Engineer: The target is T9SS type A sorting domain-containing protein.
Target sequence: MRHLLVLFAIFTLSTGAWADPTALPFPVSVGGQQAAMTEQSTNIAYIANPVSSGAAMAVKDVKGQIIVNIFPGDDKGNAKPGAQPFILLFDAGSTKNLSDNMQGKSLPAGWYLANVVGGGNTSRIAFQVK
Starting nanobody, the first parent: QVQLQESGGGLVQAGGSLRLSCAASGRTSELVLYGWYRQAPGKERELVATISNTGRPNYADSVRGRFTIARDNAKNTVYLQMNSLNPEDTAVYYCNALRVHRATYDVTQYWGQGTQVTVSS

Backbone model:
Amino acid sequence: MRHLLVLFAIFTLSTGAWADPTALPFPVSVGGQQAAMTEQSTNIAYIANPVSSGAAMAVKDVKGQIIVNIFPGDDKGNAKPGAQPFILLFDAGSTKNLSDNMQGKSLPAGWYLANVVGGGNTSRIAFQVK
Amino acid sequence: QVQLQESGGGLVQAGGSLRLSCAASGRTSELVLYGWYRQAPGKERELVATISNTGRPNYADSVRGRFTIARDNAKNTVYLQMNSLNPEDTAVYYCNALRVHRATYDVTQYWGQGTQVTVSS
Repeated sequence: MRHLLVLFAIFTLSTGAWADPTALPFPVSVGGQQAAMTEQSTNIAYIANPVSSGAAMAVKDVKGQIIVNIFPGDDKGNAKPGAQPFILLFDAGSTKNLSDNMQGKSLPAGWYLANVVGGGNTSRIAFQVK
Repeated sequence: QVQLQESGGGLVQAGGSLRLSCAASGRTSELVLYGWYRQAPGKERELVATISNTGRPNYADSVRGRFTIARDNAKNTVYLQMNSLNPEDTAVYYCNALRVHRATYDVTQYWGQGTQVTVSS
């Protein structure tokens, strides 16, 4: 019993977080929906349902400043050629509405690719604005 | 690469004004946001003001109405006009720029060396 507890405790203490190579480096949500990988995508996670143009973005399991670049694109994760990004800046632990981008521009209905940068990592997501 | 060079810091009496400049050189065509941050001794660096590639400014609440950010595109230079300075504005002020790479969509931040602003009572 003691040896099993010691082995379990040592095993628990010595195992750090094990990253799933198919998961985002950190979770991202938009409009209360968590982005998730699909069977058709291995490097971009999707928000399942369209969101409002004022939807809030949040992150989990990351600290410090979050920088987001959001590109108009298609439903396959391709950015529109020549498009300028919309930028969000916020601290992890808070949220930022898509409508509060640094460009001050409302996001028209359509598909978007976002690169969410924080903690030395990037989570890439796609979502549709309704 | 992008290089940022600040100037215009110094010692000023409370109630006074300073104008900071940040000259950008190198590959400036992909810059999407310029900013000023400041760091006081023993504190974390904080955002002061930004100006986007569309010309829209944004300000921290602590400086709104006293500071103005402006951009001269012909000179690739960003200015921070600081009015009604008080001792709490004493800090090293850093210029920052965000580049979004067209091919990869990666973000790179560029930082200047910082310029000291000291506001005496």
Everything said here about structure and binding comes from computational prediction, not measurement. Counting residues straight along each chain, the first candidate puts tyrosine in place of Leu98 in CDR3, where the leucine packs against the target's Ile67. Were the binder to carry this substitution, how would it fare against the parent?

Analyst: Likely worse, by prediction. Tyr98 still touches the target's Ile67 and adds a contact and a hydrogen bond to Asn69. Nearby, though, Leu33 loses Leu89, Val100 loses Asn69, and Ser52 shifts from Gln103 to Met102. The bulkier ring may gain its polar contact at its neighbours' expense. The parent stays.

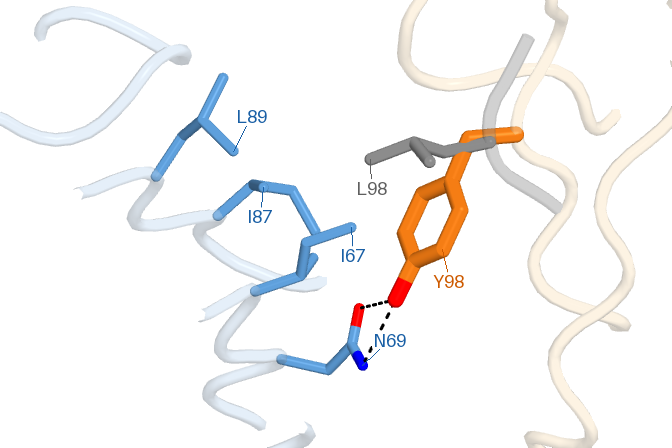
Tyrosine in place of Leu98, with the old side chain in gray, the new one in orange and target residues Ile67, Asn69, Ile87 and Leu89 in blue. Dashes in these pictures mark polar contacts in a single prediction; the description keeps to bonds found in a majority of the models.

Engineer: The next candidate has three substitutions: phenylalanine in place of Leu33 (CDR1), lysine in place of Arg56 (CDR2) and aspartate in place of Tyr105 (CDR3). In the parent, Leu33 rests on the target's Leu89 and Met102, and Arg56 on Gln103 and Gly104. Tyr105 packs on Phe71 and Ala79, while its backbone hydrogen-bonds to Asn69 and Asn115. What happens to predicted affinity?

Analyst: It falls, by a large margin, and the parent stays. The model finds no dependable placement for the variant, so there are no new contacts to compare. Swapping an aromatic ring for a charged acid beside Phe71 looks unfavorable, but with three changes at once the blame can't be assigned.

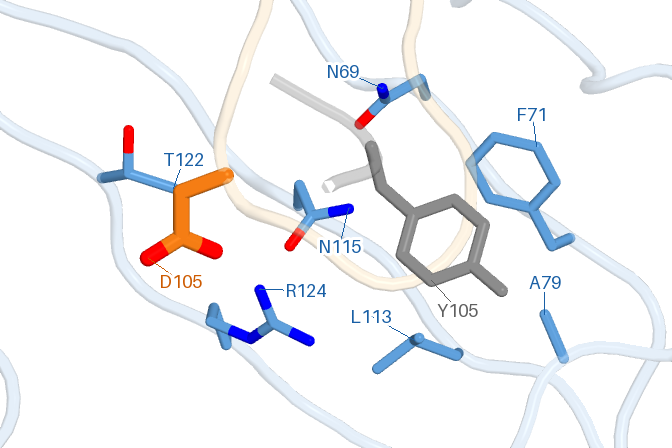
Aspartate in place of Tyr105, laid onto the parent's pose, near target residues Asn69, Phe71, Ala79 and Asn115.

Engineer: Now threonine in place of Arg56 and phenylalanine in place of Asn58, both in CDR2, plus glutamate in place of Thr104 in CDR3. Arg56 lies against the target's Gln103 and Gly104, Asn58 against Met102, and Thr104 has no lasting contact. Does this weaken the predicted interaction?

Analyst: Yes, severely, so the parent is unchanged. Again the predicted pose is too uncertain to read. Threonine is much shorter than arginine and may not reach Gln103 and Gly104, though the other two substitutions could matter as much.

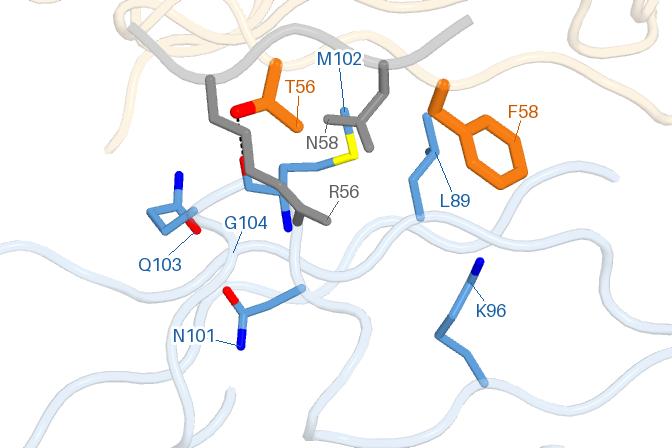
Threonine in place of Arg56 and phenylalanine in place of Asn58, near target residues Met102, Gln103 and Gly104.

Engineer: A single substitution in CDR1: asparagine in place of Val32, which packs on the target's Pro85 and Ile87. Describe the predicted binding consequence.

Analyst: Improvement. This candidate becomes the parent. Asn32 itself keeps only Ile87. The visible gain is at the binder's Arg102, whose side chain now hydrogen-bonds to the backbone of the target's Gly82. Ser52 loses its contact with Gln103, and Val107 its contact with Val117. The benefit may therefore be indirect, since asparagine makes less contact than valine did.

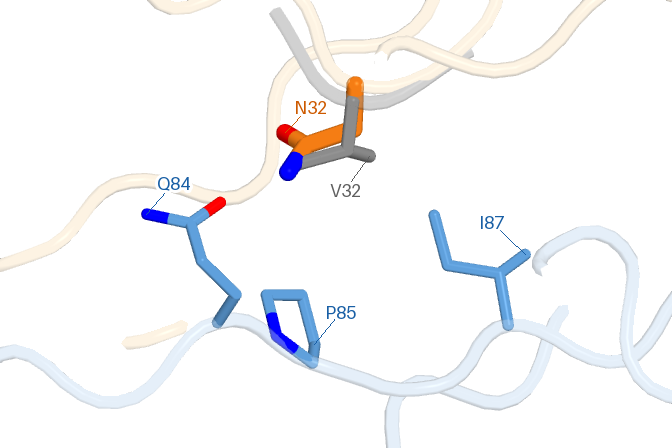
Asparagine in place of Val32, near target residues Gln84, Pro85 and Ile87.

Engineer: On that parent, four substitutions: serine in place of Asn32, threonine in place of Ser52, isoleucine in place of Leu98 and glutamine in place of Val107. Asn32 touches the target's Ile87 and Leu98 touches Ile67. Ser52 lies lightly on Met102 and Gln103, and Val107 lightly on Ile67, Asn69 and Val117. Quick question: is binding predicted to get better?

Analyst: No, it gets much worse, and the parent holds. The variant's interface can't be modelled with confidence. Glutamine puts a polar group where valine met Ile67 and Val117, a plausible cost, but nothing separates it from the other three.

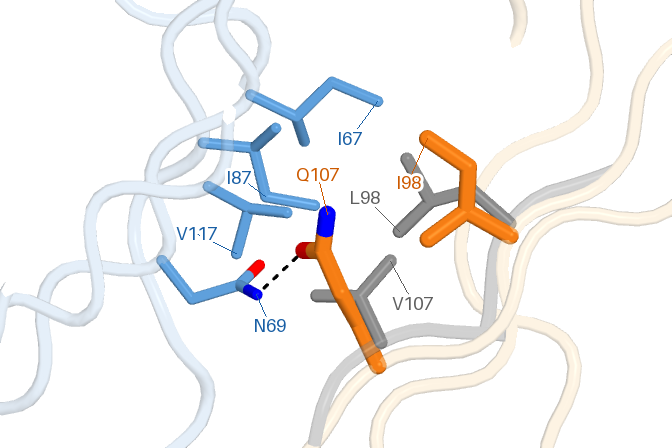
Glutamine in place of Val107 and isoleucine in place of Leu98, near target residues Ile67, Asn69, Ile87 and Val117.

Engineer: Next, alanine in place of Ser52, serine in place of Asn53, tryptophan in place of Arg102 and phenylalanine in place of Tyr105. Ser52 grazes the target's Met102 and Gln103, Asn53 hydrogen-bonds to Gln84, Arg102 holds the backbone of Gly82, and Tyr105 packs on Phe71 and Ala79. How would this candidate likely compare with the parent?

Analyst: Likely far worse, so the parent stays. No trustworthy set of contacts emerges. The combination strips polar groups from several positions at once, which may hurt, but no single change can be singled out.

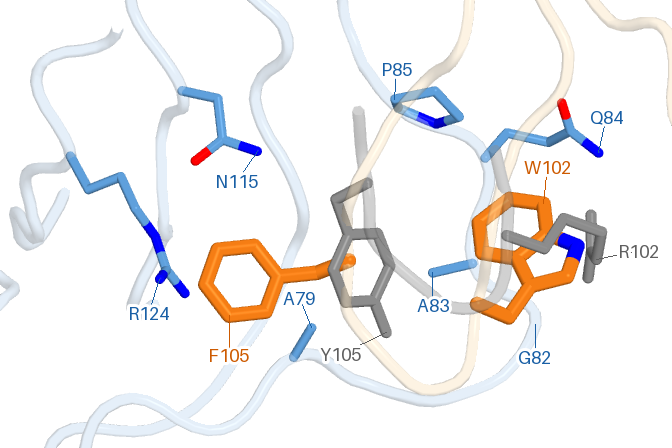
Phenylalanine in place of Tyr105 and tryptophan in place of Arg102, near target residues Ala79, Gly82, Ala83 and Gln84.

Engineer: The next candidate pairs the same tryptophan in place of Arg102 and phenylalanine in place of Tyr105 with lysine in place of Thr50 and histidine in place of Asp106. Thr50 lies lightly on the target's Leu89 and Met102, and Asp106 forms a salt bridge with Arg124. Arg102 and Tyr105 touch what they did before. What happens to predicted affinity?

Analyst: It drops sharply, and the parent remains. The variant's position on the target is unresolved. Lysine brings a charge close to the nonpolar Leu89 and Met102, one possible problem among four changes.

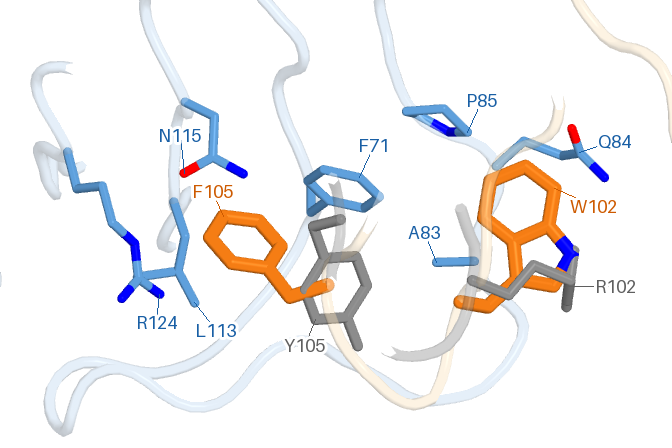
Phenylalanine in place of Tyr105 and tryptophan in place of Arg102, near target residues Phe71, Ala83, Gln84 and Arg124.

Engineer: Tryptophan in place of Arg102 appears again, now with histidine in place of Arg56 and phenylalanine in place of Asp106. Tyr105 is kept. Arg56 rests on the target's Gly104, Arg102 holds Gly82, and Asp106 has its salt bridge with Arg124. Does this weaken the predicted interaction?

Analyst: No, the interaction is predicted to tighten, and all three substitutions carry forward. Trp102 packs on the target's Phe71 and Pro81, and His56 touches Gln103 and Gly104. Phe106 has no steady contact and the salt bridge is gone, but Tyr105 now lies against Arg124 and Leu33 reaches Ile87. Tryptophan's large aromatic surface probably suits Phe71 and Pro81, though the three changes aren't separated.

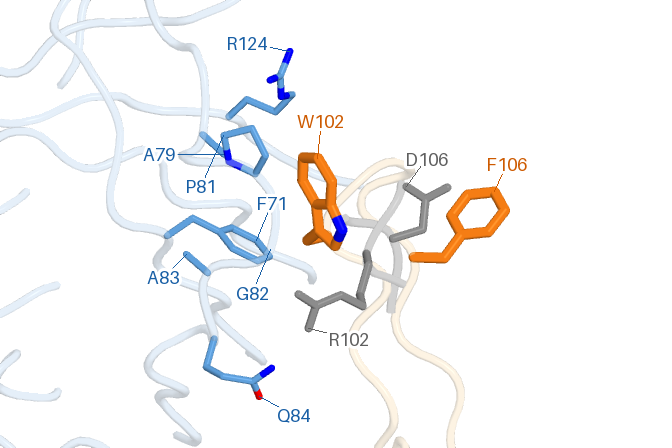
Tryptophan in place of Arg102 and phenylalanine in place of Asp106, near target residues Phe71, Pro81, Gly82 and Arg124.

Engineer: From this parent, valine in place of Leu31, serine in place of Asn53 and aspartate in place of Thr54. Only Asn53 touches the target, faintly, at Gln84. The predicted consequence?

Analyst: Improvement. This is the new parent. Asp54 forms a salt bridge with the target's Lys105, while Val31 and Ser53 make no steady contact. Opposite charges meeting at Lys105 are the likeliest reason, though the other two changes can't be excluded.

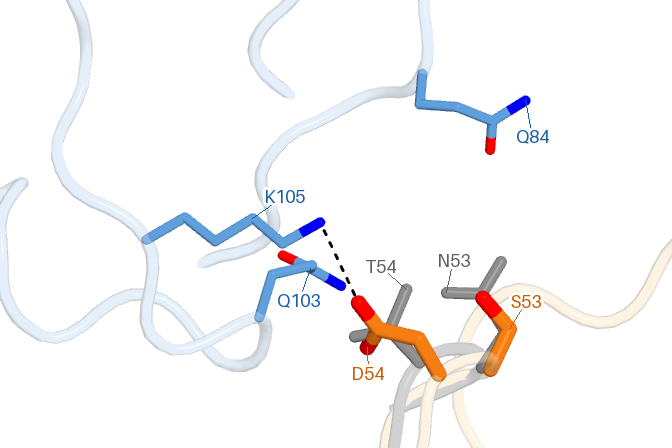
Aspartate in place of Thr54 and serine in place of Asn53, near target residues Gln84, Gln103 and Lys105.

Engineer: One substitution alone: alanine in place of Ser52 in CDR2, where the serine packs on the target's Gln103. Quick question: does it make predicted binding better?

Analyst: No, binding is predicted to be far worse, and the parent stays. The model no longer gives a firm pose. Alanine lacks the hydroxyl that serine offers beside polar Gln103, but so large a drop from so small a change is more than the contacts explain.

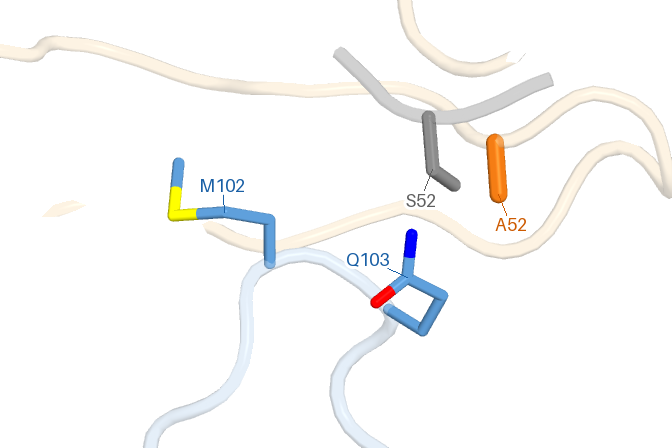
Alanine in place of Ser52, near target residues Met102 and Gln103.

Engineer: The same alanine in place of Ser52, now with threonine in place of Pro57 and isoleucine in place of Thr104. Pro57 has no steady contact, and Thr104's backbone hydrogen-bonds to the target's Asn115. How would it fare against the parent?

Analyst: Likely far worse, so nothing carries forward. Its interface is also left undefined. Losing the serine hydroxyl is already predicted to be costly alone, and the two added changes evidently don't compensate.

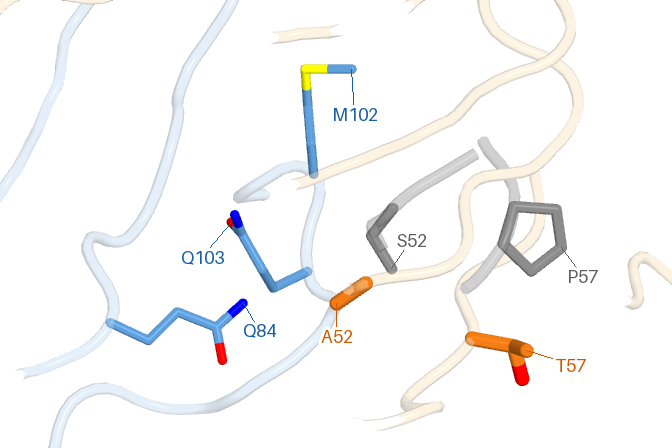
Alanine in place of Ser52 and threonine in place of Pro57, near target residues Gln84, Met102 and Gln103.

Engineer: Then isoleucine in place of Thr104 by itself, with that same backbone bond to Asn115 at stake. What happens to predicted affinity?

Analyst: It falls steeply, and the parent is kept. No reliable new contacts are available. The contacts don't explain this well, because the hydrogen bond comes from the backbone, which both residues have.

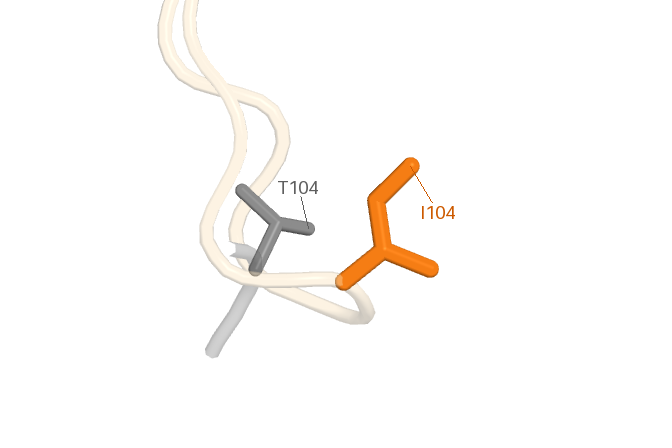
Isoleucine in place of Thr104, with no target residue close enough to be drawn.

Engineer: Next, isoleucine in place of both Leu33 and Ser52, and histidine in place of Tyr105. Leu33 packs on the target's Ile87, Leu89 and Met102, and Ser52 on Gln103. Tyr105 lies against Arg124, with its backbone bonded to Thr122. Does this weaken the predicted interaction?

Analyst: Yes, greatly, and the parent stands. The prediction settles on no clear arrangement. At position 52, isoleucine replaces a small polar side chain with a greasy one beside Gln103, which probably contributes, but the other two changes are confounded with it.

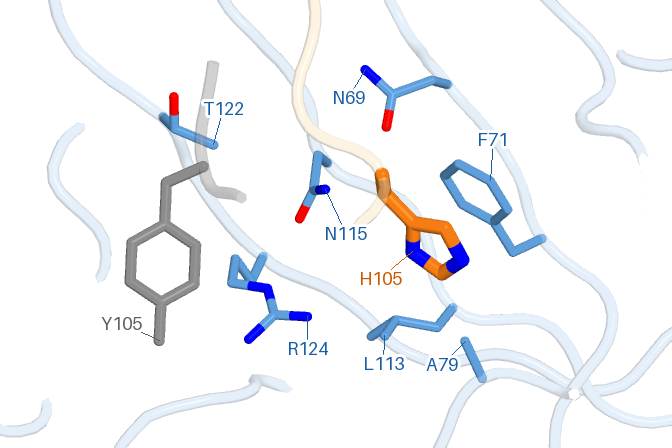
Histidine in place of Tyr105, laid onto the parent's pose, near target residues Phe71, Ala79, Thr122 and Arg124.

Engineer: Four substitutions now: asparagine in place of His56, phenylalanine in place of Tyr105, tryptophan in place of Phe106 and leucine in place of Val107. His56 packs on the target's Gln103 and Gly104, Phe106 brushes Thr122, Val107 packs on Ile67, and Tyr105 is as just described. A verdict on the predicted consequence?

Analyst: Decline, and a large one. The parent is unchanged, and the variant's contacts can't be read. Larger side chains at neighbouring positions 106 and 107 might crowd the interface, but the four changes can't be untangled.

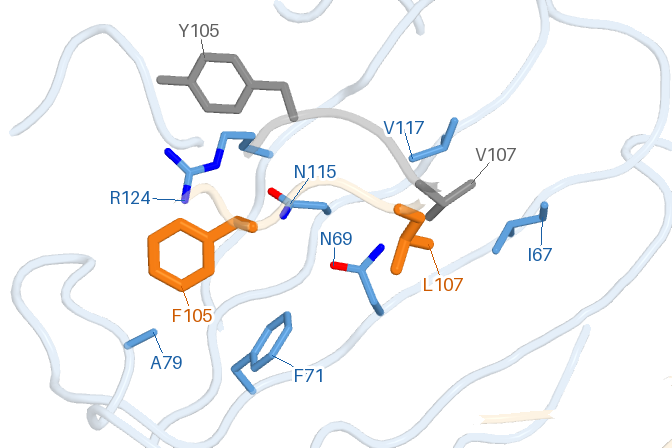
Phenylalanine in place of Tyr105 and leucine in place of Val107, laid onto the parent's pose, near target residues Ile67, Asn69, Phe71 and Arg124.

Engineer: Phenylalanine in place of Leu33, leucine in place of Thr50 and isoleucine in place of Val107. Leu33 sits on the target's Ile87, Leu89 and Met102, Thr50 lies lightly on the last two, and Val107 packs on Ile67. Quick question: better predicted binding?

Analyst: No, much worse, so the parent stays. The computed pose is again unreliable. All three newcomers are nonpolar and bulkier or differently shaped, so fit may matter here as well as greasiness, though which change does the harm is unknown.

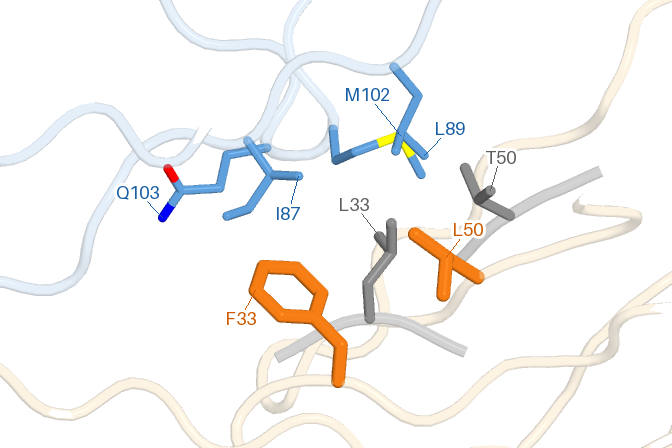
Phenylalanine in place of Leu33 and leucine in place of Thr50, near target residues Ile87, Leu89, Met102 and Gln103.

Engineer: The next candidate restores valine in place of Asn32 and adds, in CDR3, aspartate in place of His101, glutamate in place of Ala103 and isoleucine in place of Thr104. Asn32 lightly touches the target's Gln84, Pro85, Ile87 and Gln103. His101 lightly touches Asn69, Phe71 and Asn115, Ala103 nothing steady, and Thr104 bonds to Asn115 through its backbone. How would it compare with the parent?

Analyst: Likely better, and all four carry forward. Val32 packs on the target's Pro85 and Ile87, a sensible nonpolar match. Trp102 gains Gly82, Ala83 and Gln84. In exchange, Leu33 loses Ile87 and Leu89, and Leu98 loses Ile67. The three new CDR3 residues touch nothing steadily, so their share is unclear. Ile104, predicted to be harmful alone, is evidently tolerated in this company.

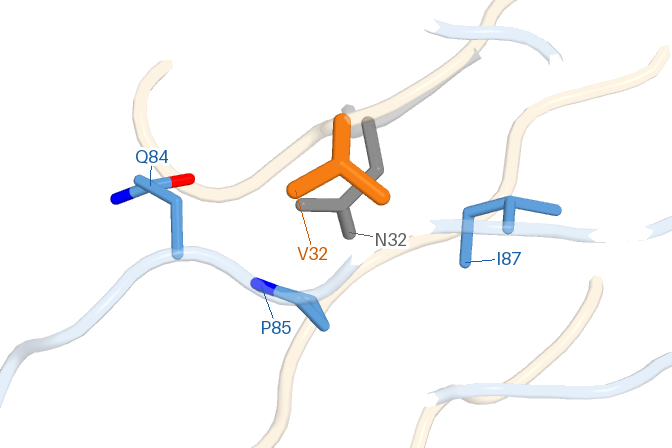
Valine in place of Asn32, near target residues Gln84, Pro85 and Ile87.

Engineer: On this parent, threonine in place of Val32, isoleucine in place of Leu33, aspartate in place of Asn58 and valine in place of Leu98. Val32 packs on the target's Pro85 and Ile87, and Leu33 on Met102. Asn58 packs on Met102 and its side chain hydrogen-bonds to that residue's backbone. Leu98 lies lightly on Ile67, Ile87 and Leu89. What happens to predicted affinity?

Analyst: It falls heavily, and the parent stays. No settled interface is predicted. Aspartate lacks asparagine's neutral amide and brings a charge beside Met102, a likely cost, but only one of four candidates for the blame.

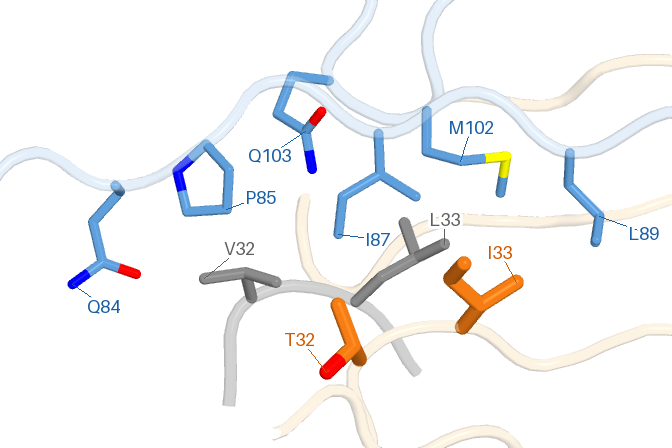
Isoleucine in place of Leu33 and threonine in place of Val32, near target residues Pro85, Ile87, Leu89 and Met102.

Engineer: And tyrosine in place of Leu33, glutamine in place of Ser52 and tyrosine in place of Asn58? The parent's Leu33 and Asn58 meet the target's Met102, and Ser52 meets Gln103. Does this weaken the predicted interaction?

Analyst: Yes, by a wide margin, so the parent is retained. The variant's pose stays unclear. Three larger side chains arriving together around Met102 and Gln103 may simply be too much bulk, though none is tested alone.

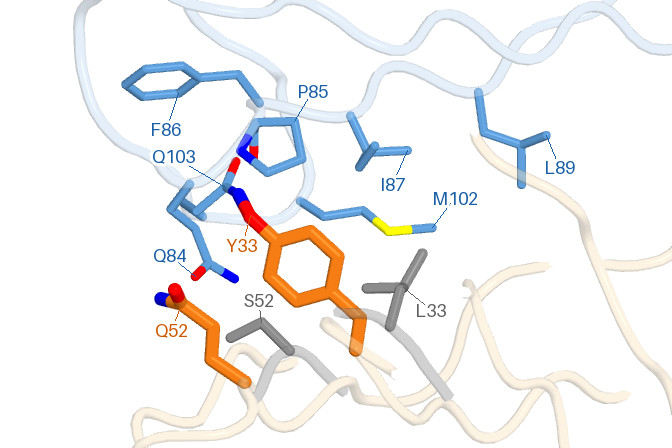
Tyrosine in place of Leu33 and glutamine in place of Ser52, near target residues Ile87, Leu89, Met102 and Gln103.

Engineer: Which design stands as the overall best?

Analyst: The parent from the candidate that restores Val32 and adds Asp101, Glu103 and Ile104. It is predicted to be far better than the starting nanobody, with a confidently modelled interface.
Final sequence: QVQLQESGGGLVQAGGSLRLSCAASGRTSEVVLYGWYRQAPGKERELVATISSDGHPNYADSVRGRFTIARDNAKNTVYLQMNSLNPEDTAVYYCNALRVDWEIYFVTQYWGQGTQVTVSS

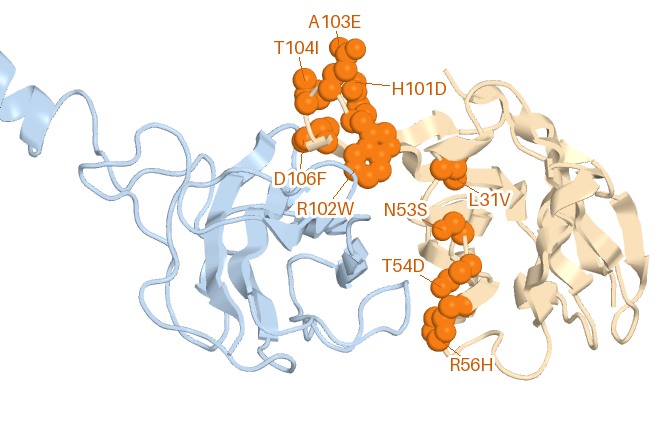
The whole final complex, with the target pale blue, the binder pale orange and the side chains that differ from the start shown as orange spheres.

Engineer: So what does this target want from a binder?

Analyst: The predictions favor three kinds of contact. First, nonpolar side chains for the target's greasy patches: Val32 on Pro85 and Ile87, Leu33 on Met102, Val100 on Phe71 and Pro85, and Val107 on Ile87. Aromatic residues do well in CDR3, with Trp102 over Gly82, Ala83 and Gln84, Tyr105 on Phe71, Ala79 and Pro81, and Phe106 on Asn115 and Val117.

Second, small or polar side chains in CDR2 along the target's loop from Met102 to Lys105: Ser52 and His56 at Gln103, and Asn58 at the backbone of Met102. Third, a negative charge at position 54 to pair with Lys105.

As for what to avoid, the firmest warnings come from single substitutions: keep Ser52 rather than alanine, and Leu98 rather than tyrosine. Every change tried at Leu33, Asn58, Tyr105 and Val107 also lands in a much weaker predicted candidate, but always alongside others, so leaving them alone is prudent rather than proven. Position 32 accepts asparagine or valine depending on its surroundings, and isoleucine at 104 is predicted to hurt alone yet appears in the best design. A substitution is best judged in the background that will carry it.